# Shaping a minibinder for the UPF0102 protein ENW30_01265

The target was UPF0102 protein ENW30_01265, from a candidate phylum of bacteria, possibly represented here by a single domain.

Target sequence: MGCERKNTGEAGEKLAADYLKKHSFKIIAQNYKTKIGEIDILAQQKNDIVVIEVKTKSTNQFGEGFEMVNFFKRQKLLQLAKLIQIKYPDKTIRIDVVSVNTSQNPPEIKHFENAVED

Starting binder, 69 residues: VPPENMTAEQVYELYKRFLAGELDDGFELLRRAIRRISEEDRERLRRSKPDDALAPEFIELAEEAARRQ

Structure prediction before any mutation:
Amino acid sequence: MGCERKNTGEAGEKLAADYLKKHSFKIIAQNYKTKIGEIDILAQQKNDIVVIEVKTKSTNQFGEGFEMVNFFKRQKLLQLAKLIQIKYPDKTIRIDVVSVNTSQNPPEIKHFENAVED
Amino acid sequence: VPPENMTAEQVYELYKRFLAGELDDGFELLRRAIRRISEEDRERLRRSKPDDALAPEFIELAEEAARRQ
């Protein structure tokens, strides 16, 4: 029973990963854990290393995909991107959000490039 | 202190401050210095901190940064 929320999030992350692969991203890692936090998907698009936050919605309750990241999550993602910059010193690091709405069939996926900037 | 003159221990201290959110203008120094730590100095640091669970993670990051130059 407690795994149902986790499984829903995992399903959304799988849909996001599949979407990214179809759009010429190379998946470097999923659920990449660090001391600062976890990156949902770490991927590469050309010379960009992309930190991807996945937001899964099971309803069309309030505004689609727009209320994505509060102030504290933004600060965490920026710190994670700096950590990734250390690992990939010659790459451009950016932060994207992928919104997955599973209340529709097929699920609706929206990709917001550079959704978090310093 | 110029990045080429920092010891591995000094760079590790900057990394710890970065993780704690306490590193103001020092991120660029950390980024430049971490990739300059020699393999010998990384190994010395690993041996000097056997009970520090964070040190292996720092050393892996330093190895990646050095390899990707």
């Amino acid at each position: 029973m407690g795994c149902e929320r986790k499984n829903t999030g995992e399903a959304g992350e799988k849909l996001a990963a599949d979407y990214l692969k179809k759009h010429s991203f190379k998946i470097i890692a999923q659920n990449y854990k660090t001391k600062i936090g976890e990156i949902d998907i770490l991927a590469q698009q050309k010379n960009d290393i992309v930190v991807i936050e996945v937001k899964t919605k099971s309803t069309n309750q309030f505004g689609e995909g727009f209320e994505m990241v509060n102030f504290f999550k933004r600060q965490k993602l920026l710190q994670l991107a700096k950590l990734i910059q250390i690992k990939y010193p010659d790459k451009t690091i950016r932060i994207d959000v992928v919104s997955v709405n599973t209340s529709q069939n097929p699920p609706e996926i929206k990709h917001f490039e550079n959704a978090v900037e310093d | 202190v110029p990045p080429e003159n920092m010891t591995a221990e000094q760079v590790y201290e900057l990394y710890k401050r970065f993780l704690a959110g306490e590193l103001d203008d020092g991120f660029e120094l950390l980024r430049r210095a971490i990739r300059r730590i020699s393999e010998e100095d990384r190994e010395r640091l690993r041996r000097s901190k056997p009970d520090d669970a964070l040190a292996p993670e720092f050393i892996e990051l330093a190895e990646e940064a050095a390899r990707r130059q």

The target's site combined helical residues (Gln79, Lys82, Leu83, Gln85, Ile86, Lys87), loop residues (Lys35, Ile36, Tyr88, Pro89, Asp90) and Tyr32 on a strand. All structures and binding effects were computed from models, not measured. Each trial modified the best design so far, called the reference, which was initially the starting binder. Substitutions always refer to the binder.

## Trial 1

Leu19Arg + Arg68Glu ranked far worse, with no reliable binding pose. Leu19, in helix 1, had rested against target Ile36, and Arg68, in helix 4, against target Tyr88 and Pro89. Arginine may have suited the hydrophobic Ile36 poorly, though either substitution could have been responsible.

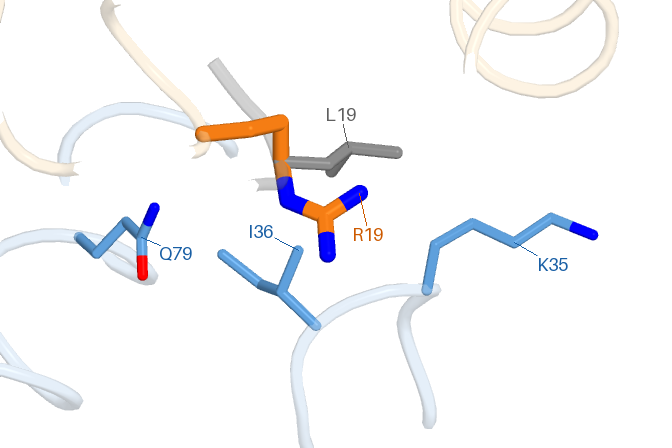
Leu19Arg near target Lys35, Ile36 and Gln79, with the old side chain gray, the new one orange and target residues blue. Dashes in these pictures mark polar contacts in a single prediction; a bond that most other predictions lack is treated as absent in the text.

## Trial 2

Ala8Pro + Glu57Asp was predicted to boost binding and became the reference. Position 8, in helix 1, had no lasting target contact either way. In helix 4, the shorter Asp57 still touched target Lys35 but lost the glutamate's salt bridge, so the contacts did not explain the gain.

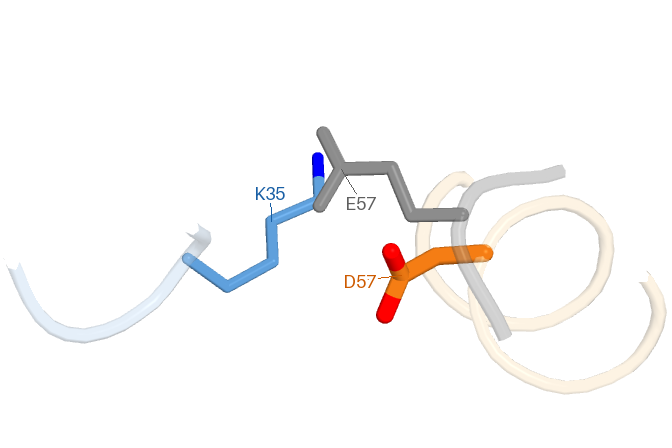
Glu57Asp beside target Lys35.

## Trial 3

With Leu19Val + Leu30Ala + Arg31Lys, predicted affinity fell sharply and the pose became uncertain. Leu19 had lain against target Lys35 and Ile36, while in helix 2 Leu30 had met target Ile86 and Arg31 target Gln85. Shortening both leucines plausibly removed hydrophobic cover.

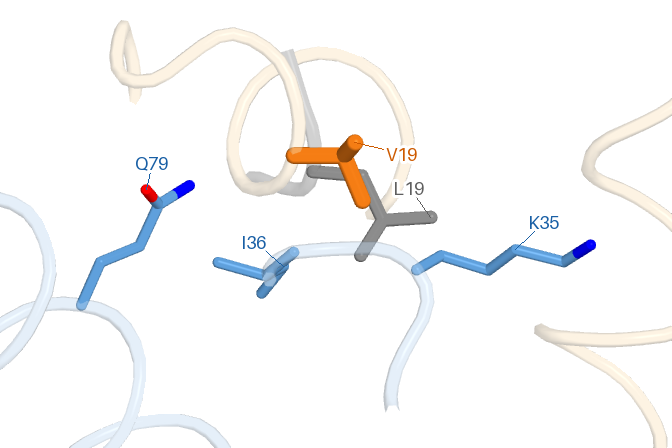
Leu19Val near target Lys35, Ile36 and Gln79.

## Trial 4

Phe27Tyr + Leu45Ile ranked worse. Phe27, in helix 2, had nestled against target Lys82, Gln85 and Ile86. Tyrosine added a hydrogen bond to the Lys82 backbone but lost Gln85, while position 45, in helix 3, stayed off the interface. Binder Arg31 also reached Ile86, and Asp57 formed a salt bridge to target Lys35, so extra contacts did not guarantee a better prediction.

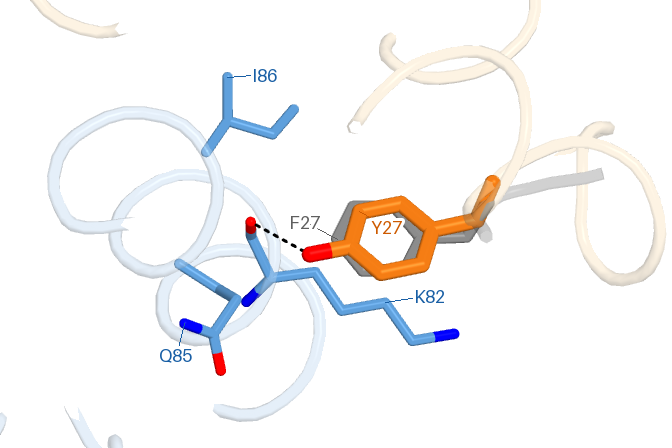
Phe27Tyr with target Lys82, Gln85 and Ile86.

## Trial 5

Phe27Leu + Glu64Met was predicted to destabilize the complex severely, leaving no dependable pose. It removed both the aromatic ring beside target Lys82, Gln85 and Ile86 and the helix 4 carboxylate paired with target Lys87. Either loss could have mattered.

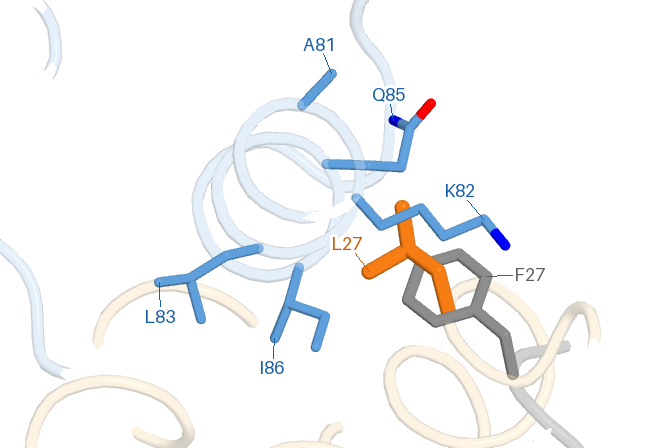
Phe27Leu overlaid on the earlier pose, with target Ala81, Lys82, Leu83, Gln85 and Ile86.

## Trial 6

Tyr15Leu + Arg68Lys ranked far worse, and the binder could not be placed with confidence. Tyr15, in helix 1, had only grazed target Lys35 and Leu83. Arg68 had touched target Tyr88 and hydrogen-bonded to the backbone of target Lys87, despite their like charges. Lysine kept that charge with fewer hydrogen-bonding options, though losing Tyr15 might also have disturbed the binder's fold.

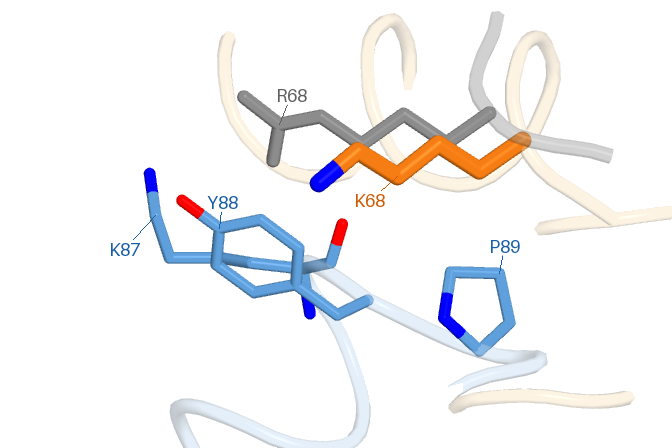
Arg68Lys overlaid on the earlier pose, with target Lys87, Tyr88 and Pro89.

## Trial 7

Phe27Gln + Leu54Glu + Arg68Trp was predicted to diminish binding greatly, and no convincing pose emerged. It made position 27 polar, replaced the helix 4 leucine touching target Lys35 with an acid, and put a bulky ring where arginine had bonded to the target backbone. Their effects could not be separated.

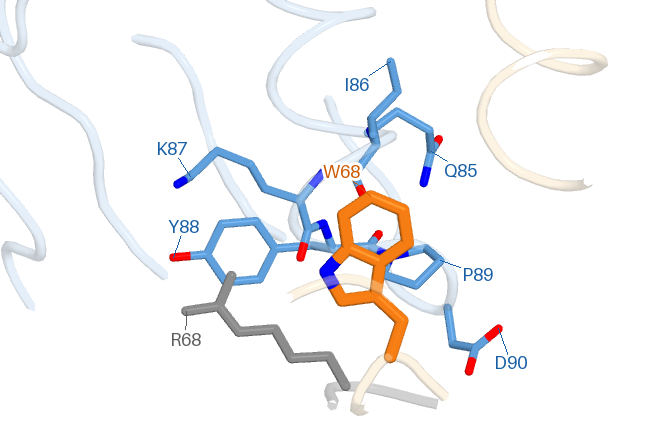
Arg68Trp overlaid on the earlier pose, with target Gln85, Ile86, Lys87, Tyr88, Pro89 and Asp90.

## Trial 8

Predicted affinity rose with Glu64Asp + Arg68Asn, which became the reference. Asp64 kept the salt bridge to target Lys87 and also packed against it. Asn68 preserved the hydrogen bond to the Lys87 backbone and the contact with target Tyr88, without the positive charge. Snugger packing, less repulsion or both may have helped.

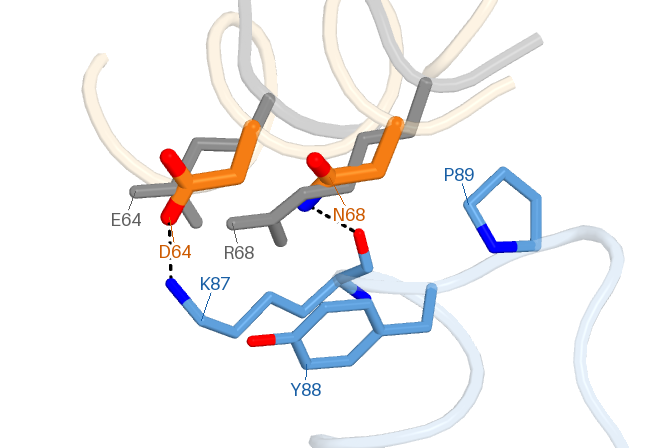
Glu64Asp and Arg68Asn with target Lys87, Tyr88 and Pro89.

## Trial 9

Asp57Glu + Asn68Tyr ranked worse. Position 57 touched target Lys35 as before. Tyr68, however, lost the backbone hydrogen bond and the contact with target Tyr88, merely brushing target Lys87, Pro89 and Asp90. That was the likelier cause, although the return to Glu57 may have contributed.

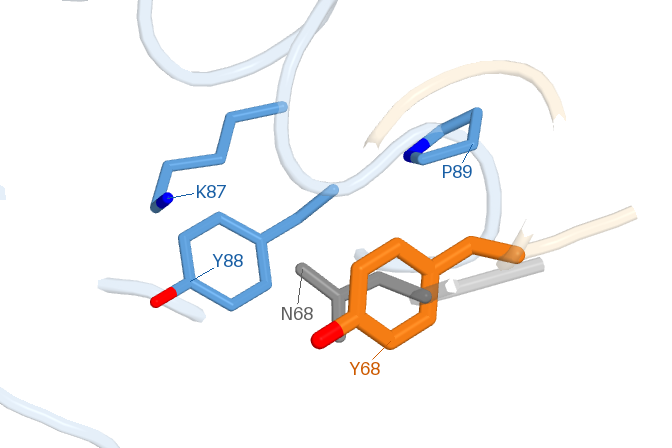
Asn68Tyr with target Lys87, Tyr88 and Pro89.

## Trial 10

Ile34Gln + Gln69Tyr was predicted to destabilize the complex greatly and yielded no trustworthy pose. Ile34, in helix 2, had pressed on target Ile86, whereas the terminal Gln69 had only skimmed target Pro89 and Asp90. Putting a polar amide into a hydrophobic contact was the more obvious suspect.

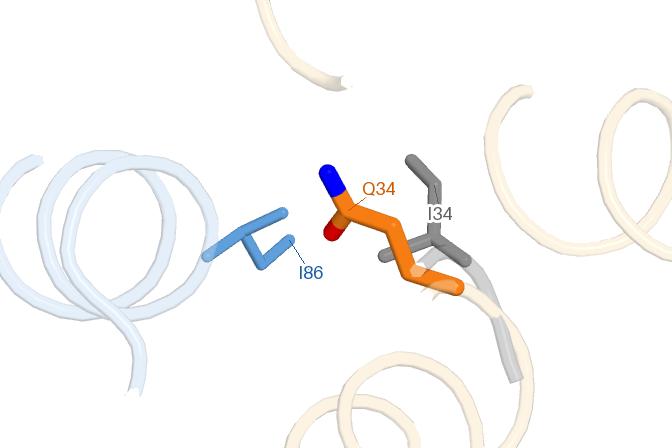
Ile34Gln overlaid on the earlier pose, beside target Ile86.

## Trial 11

Ala65Val + Asn68Val ranked far worse. In helix 4, Val65 packed against target Ile86, which alanine had only grazed, and binder Leu19 regained a backbone hydrogen bond to target Gln79. Val68, however, lost the hydrogen bond to target Lys87 and the contact with Tyr88. Valine's branching near the backbone also tends to weaken helices, a possible further cost.

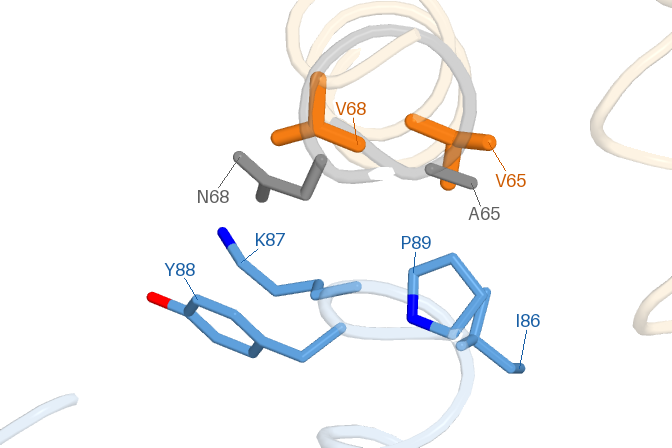
Ala65Val and Asn68Val with target Ile86, Lys87, Tyr88 and Pro89.

## Trial 12

Predicted affinity dropped steeply with Phe18Met + Arg35Gln + Asn68His, and the pose was unresolved. Phe18, in helix 1, had fitted among target Ile36, Gln79, Lys82 and Leu83. Arg35, in helix 2, had touched target Pro89 and formed a salt bridge with Asp90. Losing that ring, that charge or the backbone-bonding Asn68 could each have been costly.

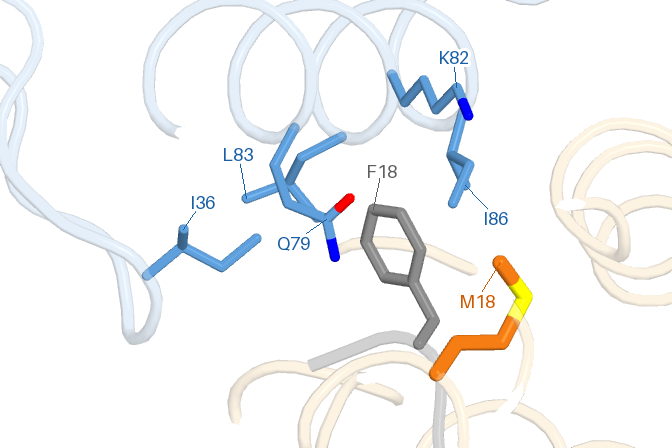
Phe18Met overlaid on the earlier pose, with target Ile36, Gln79, Lys82, Leu83 and Ile86.

## Trial 13

Leu29Thr + Phe58Leu + Leu61Thr was predicted to stabilize the complex and became the reference. Positions 29 (helix 2) and 58 (helix 4) had no persistent target contacts. Leu61, in helix 4, had packed against target Leu83, Ile86 and Lys87; threonine gave up Leu83, kept Ile86 and hydrogen-bonded to Lys87. Binder Phe18 also reached Ile86, and Ala65 settled against target Pro89, suggesting a closer fit to which any of the substitutions might have contributed.

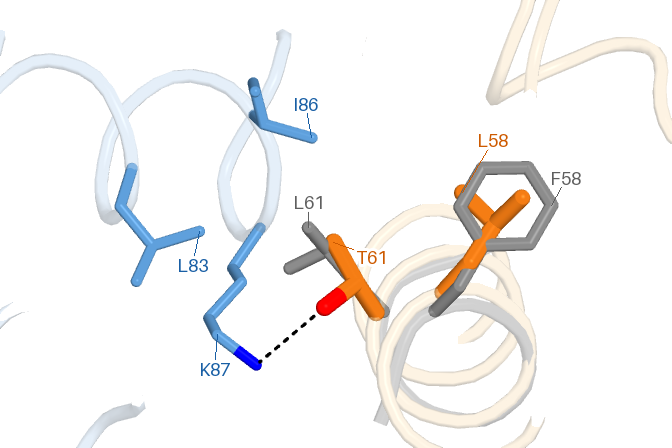
Phe58Leu and Leu61Thr with target Leu83, Ile86 and Lys87.

## Trial 14

Leu19Glu + Phe27Ser ranked far worse, without a credible pose. Hydrophobic side chains that had covered target Lys35 and Ile36, and Lys82, Gln85 and Ile86, became polar. Any attraction between glutamate and Lys35 apparently could not compensate.

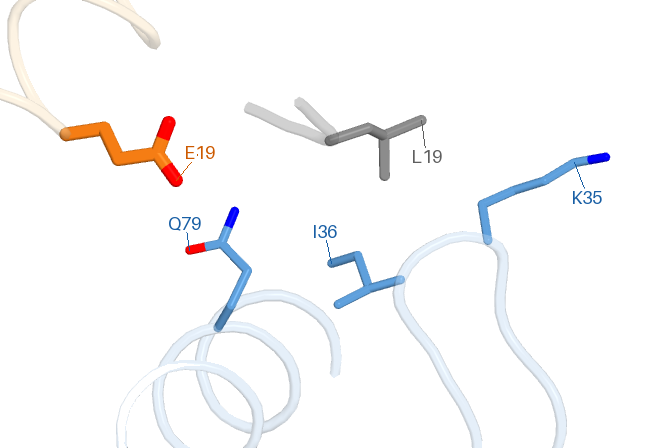
Leu19Glu overlaid on the earlier pose, with target Lys35, Ile36 and Gln79.

## Trial 15

Ala53Pro + Ala65Thr was predicted to diminish binding sharply. Position 53, in helix 4, lost its faint contact with target Lys35. Thr65 stayed on target Pro89 and hydrogen-bonded to the Ile86 backbone. Elsewhere, binder Leu19 lost Lys35, Arg31 lost Ile86, and Thr61 lost its hydrogen bond to target Lys87. The proline or the bulkier threonine may have shifted the helix.

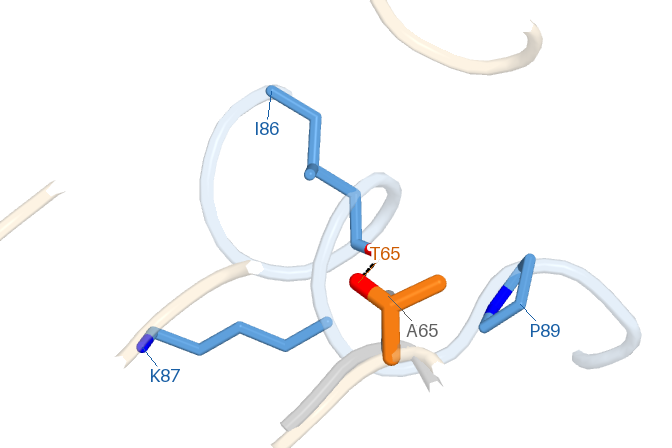
Ala65Thr with target Ile86, Lys87 and Pro89.

## Trial 16

Glu40Ala + Leu54Asp left predicted affinity essentially unchanged, and the reference stood. Position 40, in helix 3, remained off the interface. Asp54 exchanged leucine's packing on target Lys35 for a salt bridge, apparently an even trade.

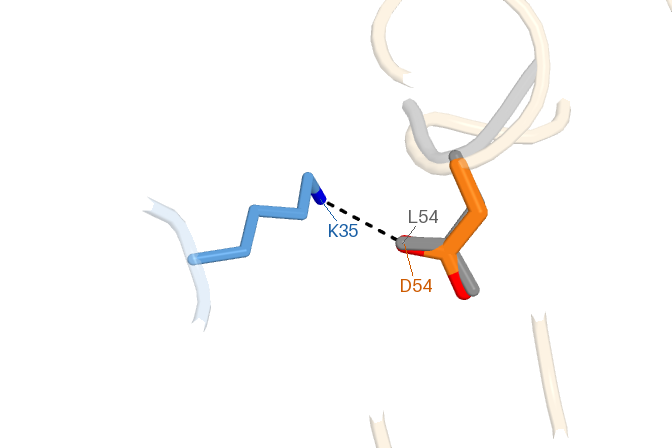
Leu54Asp beside target Lys35.

## The final design and the target's preferences

The best design came from trial 13 and ranked far better than the start, with a confidently predicted interface. It carried Ala8Pro + Leu29Thr + Glu57Asp + Phe58Leu + Leu61Thr + Glu64Asp + Arg68Asn.

Final sequence: VPPENMTPEQVYELYKRFLAGELDDGFETLRRAIRRISEEDRERLRRSKPDDALAPDLIETAEDAARNQ

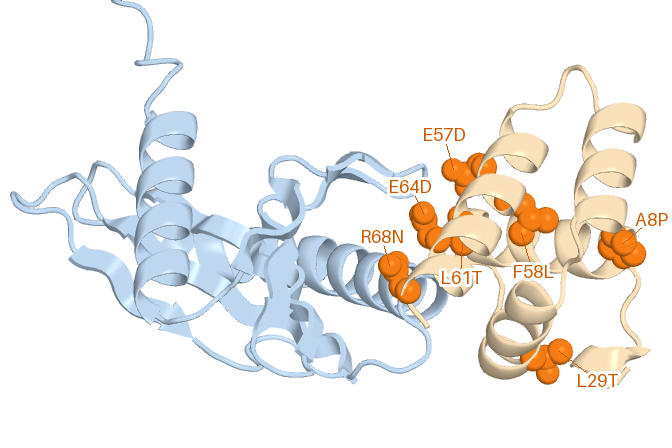
The final complex, with the target pale blue, the binder pale orange and side chains differing from the start as orange spheres.

Because substitutions always came in groups, preferences at single positions remained inferences. The predictions favored hydrophobic cover over target Ile36, Leu83 and Ile86, supplied by the rings of binder Phe18 and Phe27 and the aliphatic Leu19, Leu30 and Ile34. Around target Lys87 they favored short polar side chains: Thr61 for a hydrogen bond, Asp64 for a salt bridge and Asn68 for bonding to the backbone. Binder Arg35 supplied a positive partner for target Asp90, while target Lys35 accommodated Asp57 and either leucine or aspartate at position 54.

The changes to avoid, on these predictions, were shrinking the hydrophobic residues at 18, 19, 27, 30 and 34 or making them polar, replacing the small Ala65 with a branched residue, and placing a ring, valine or charge at position 68.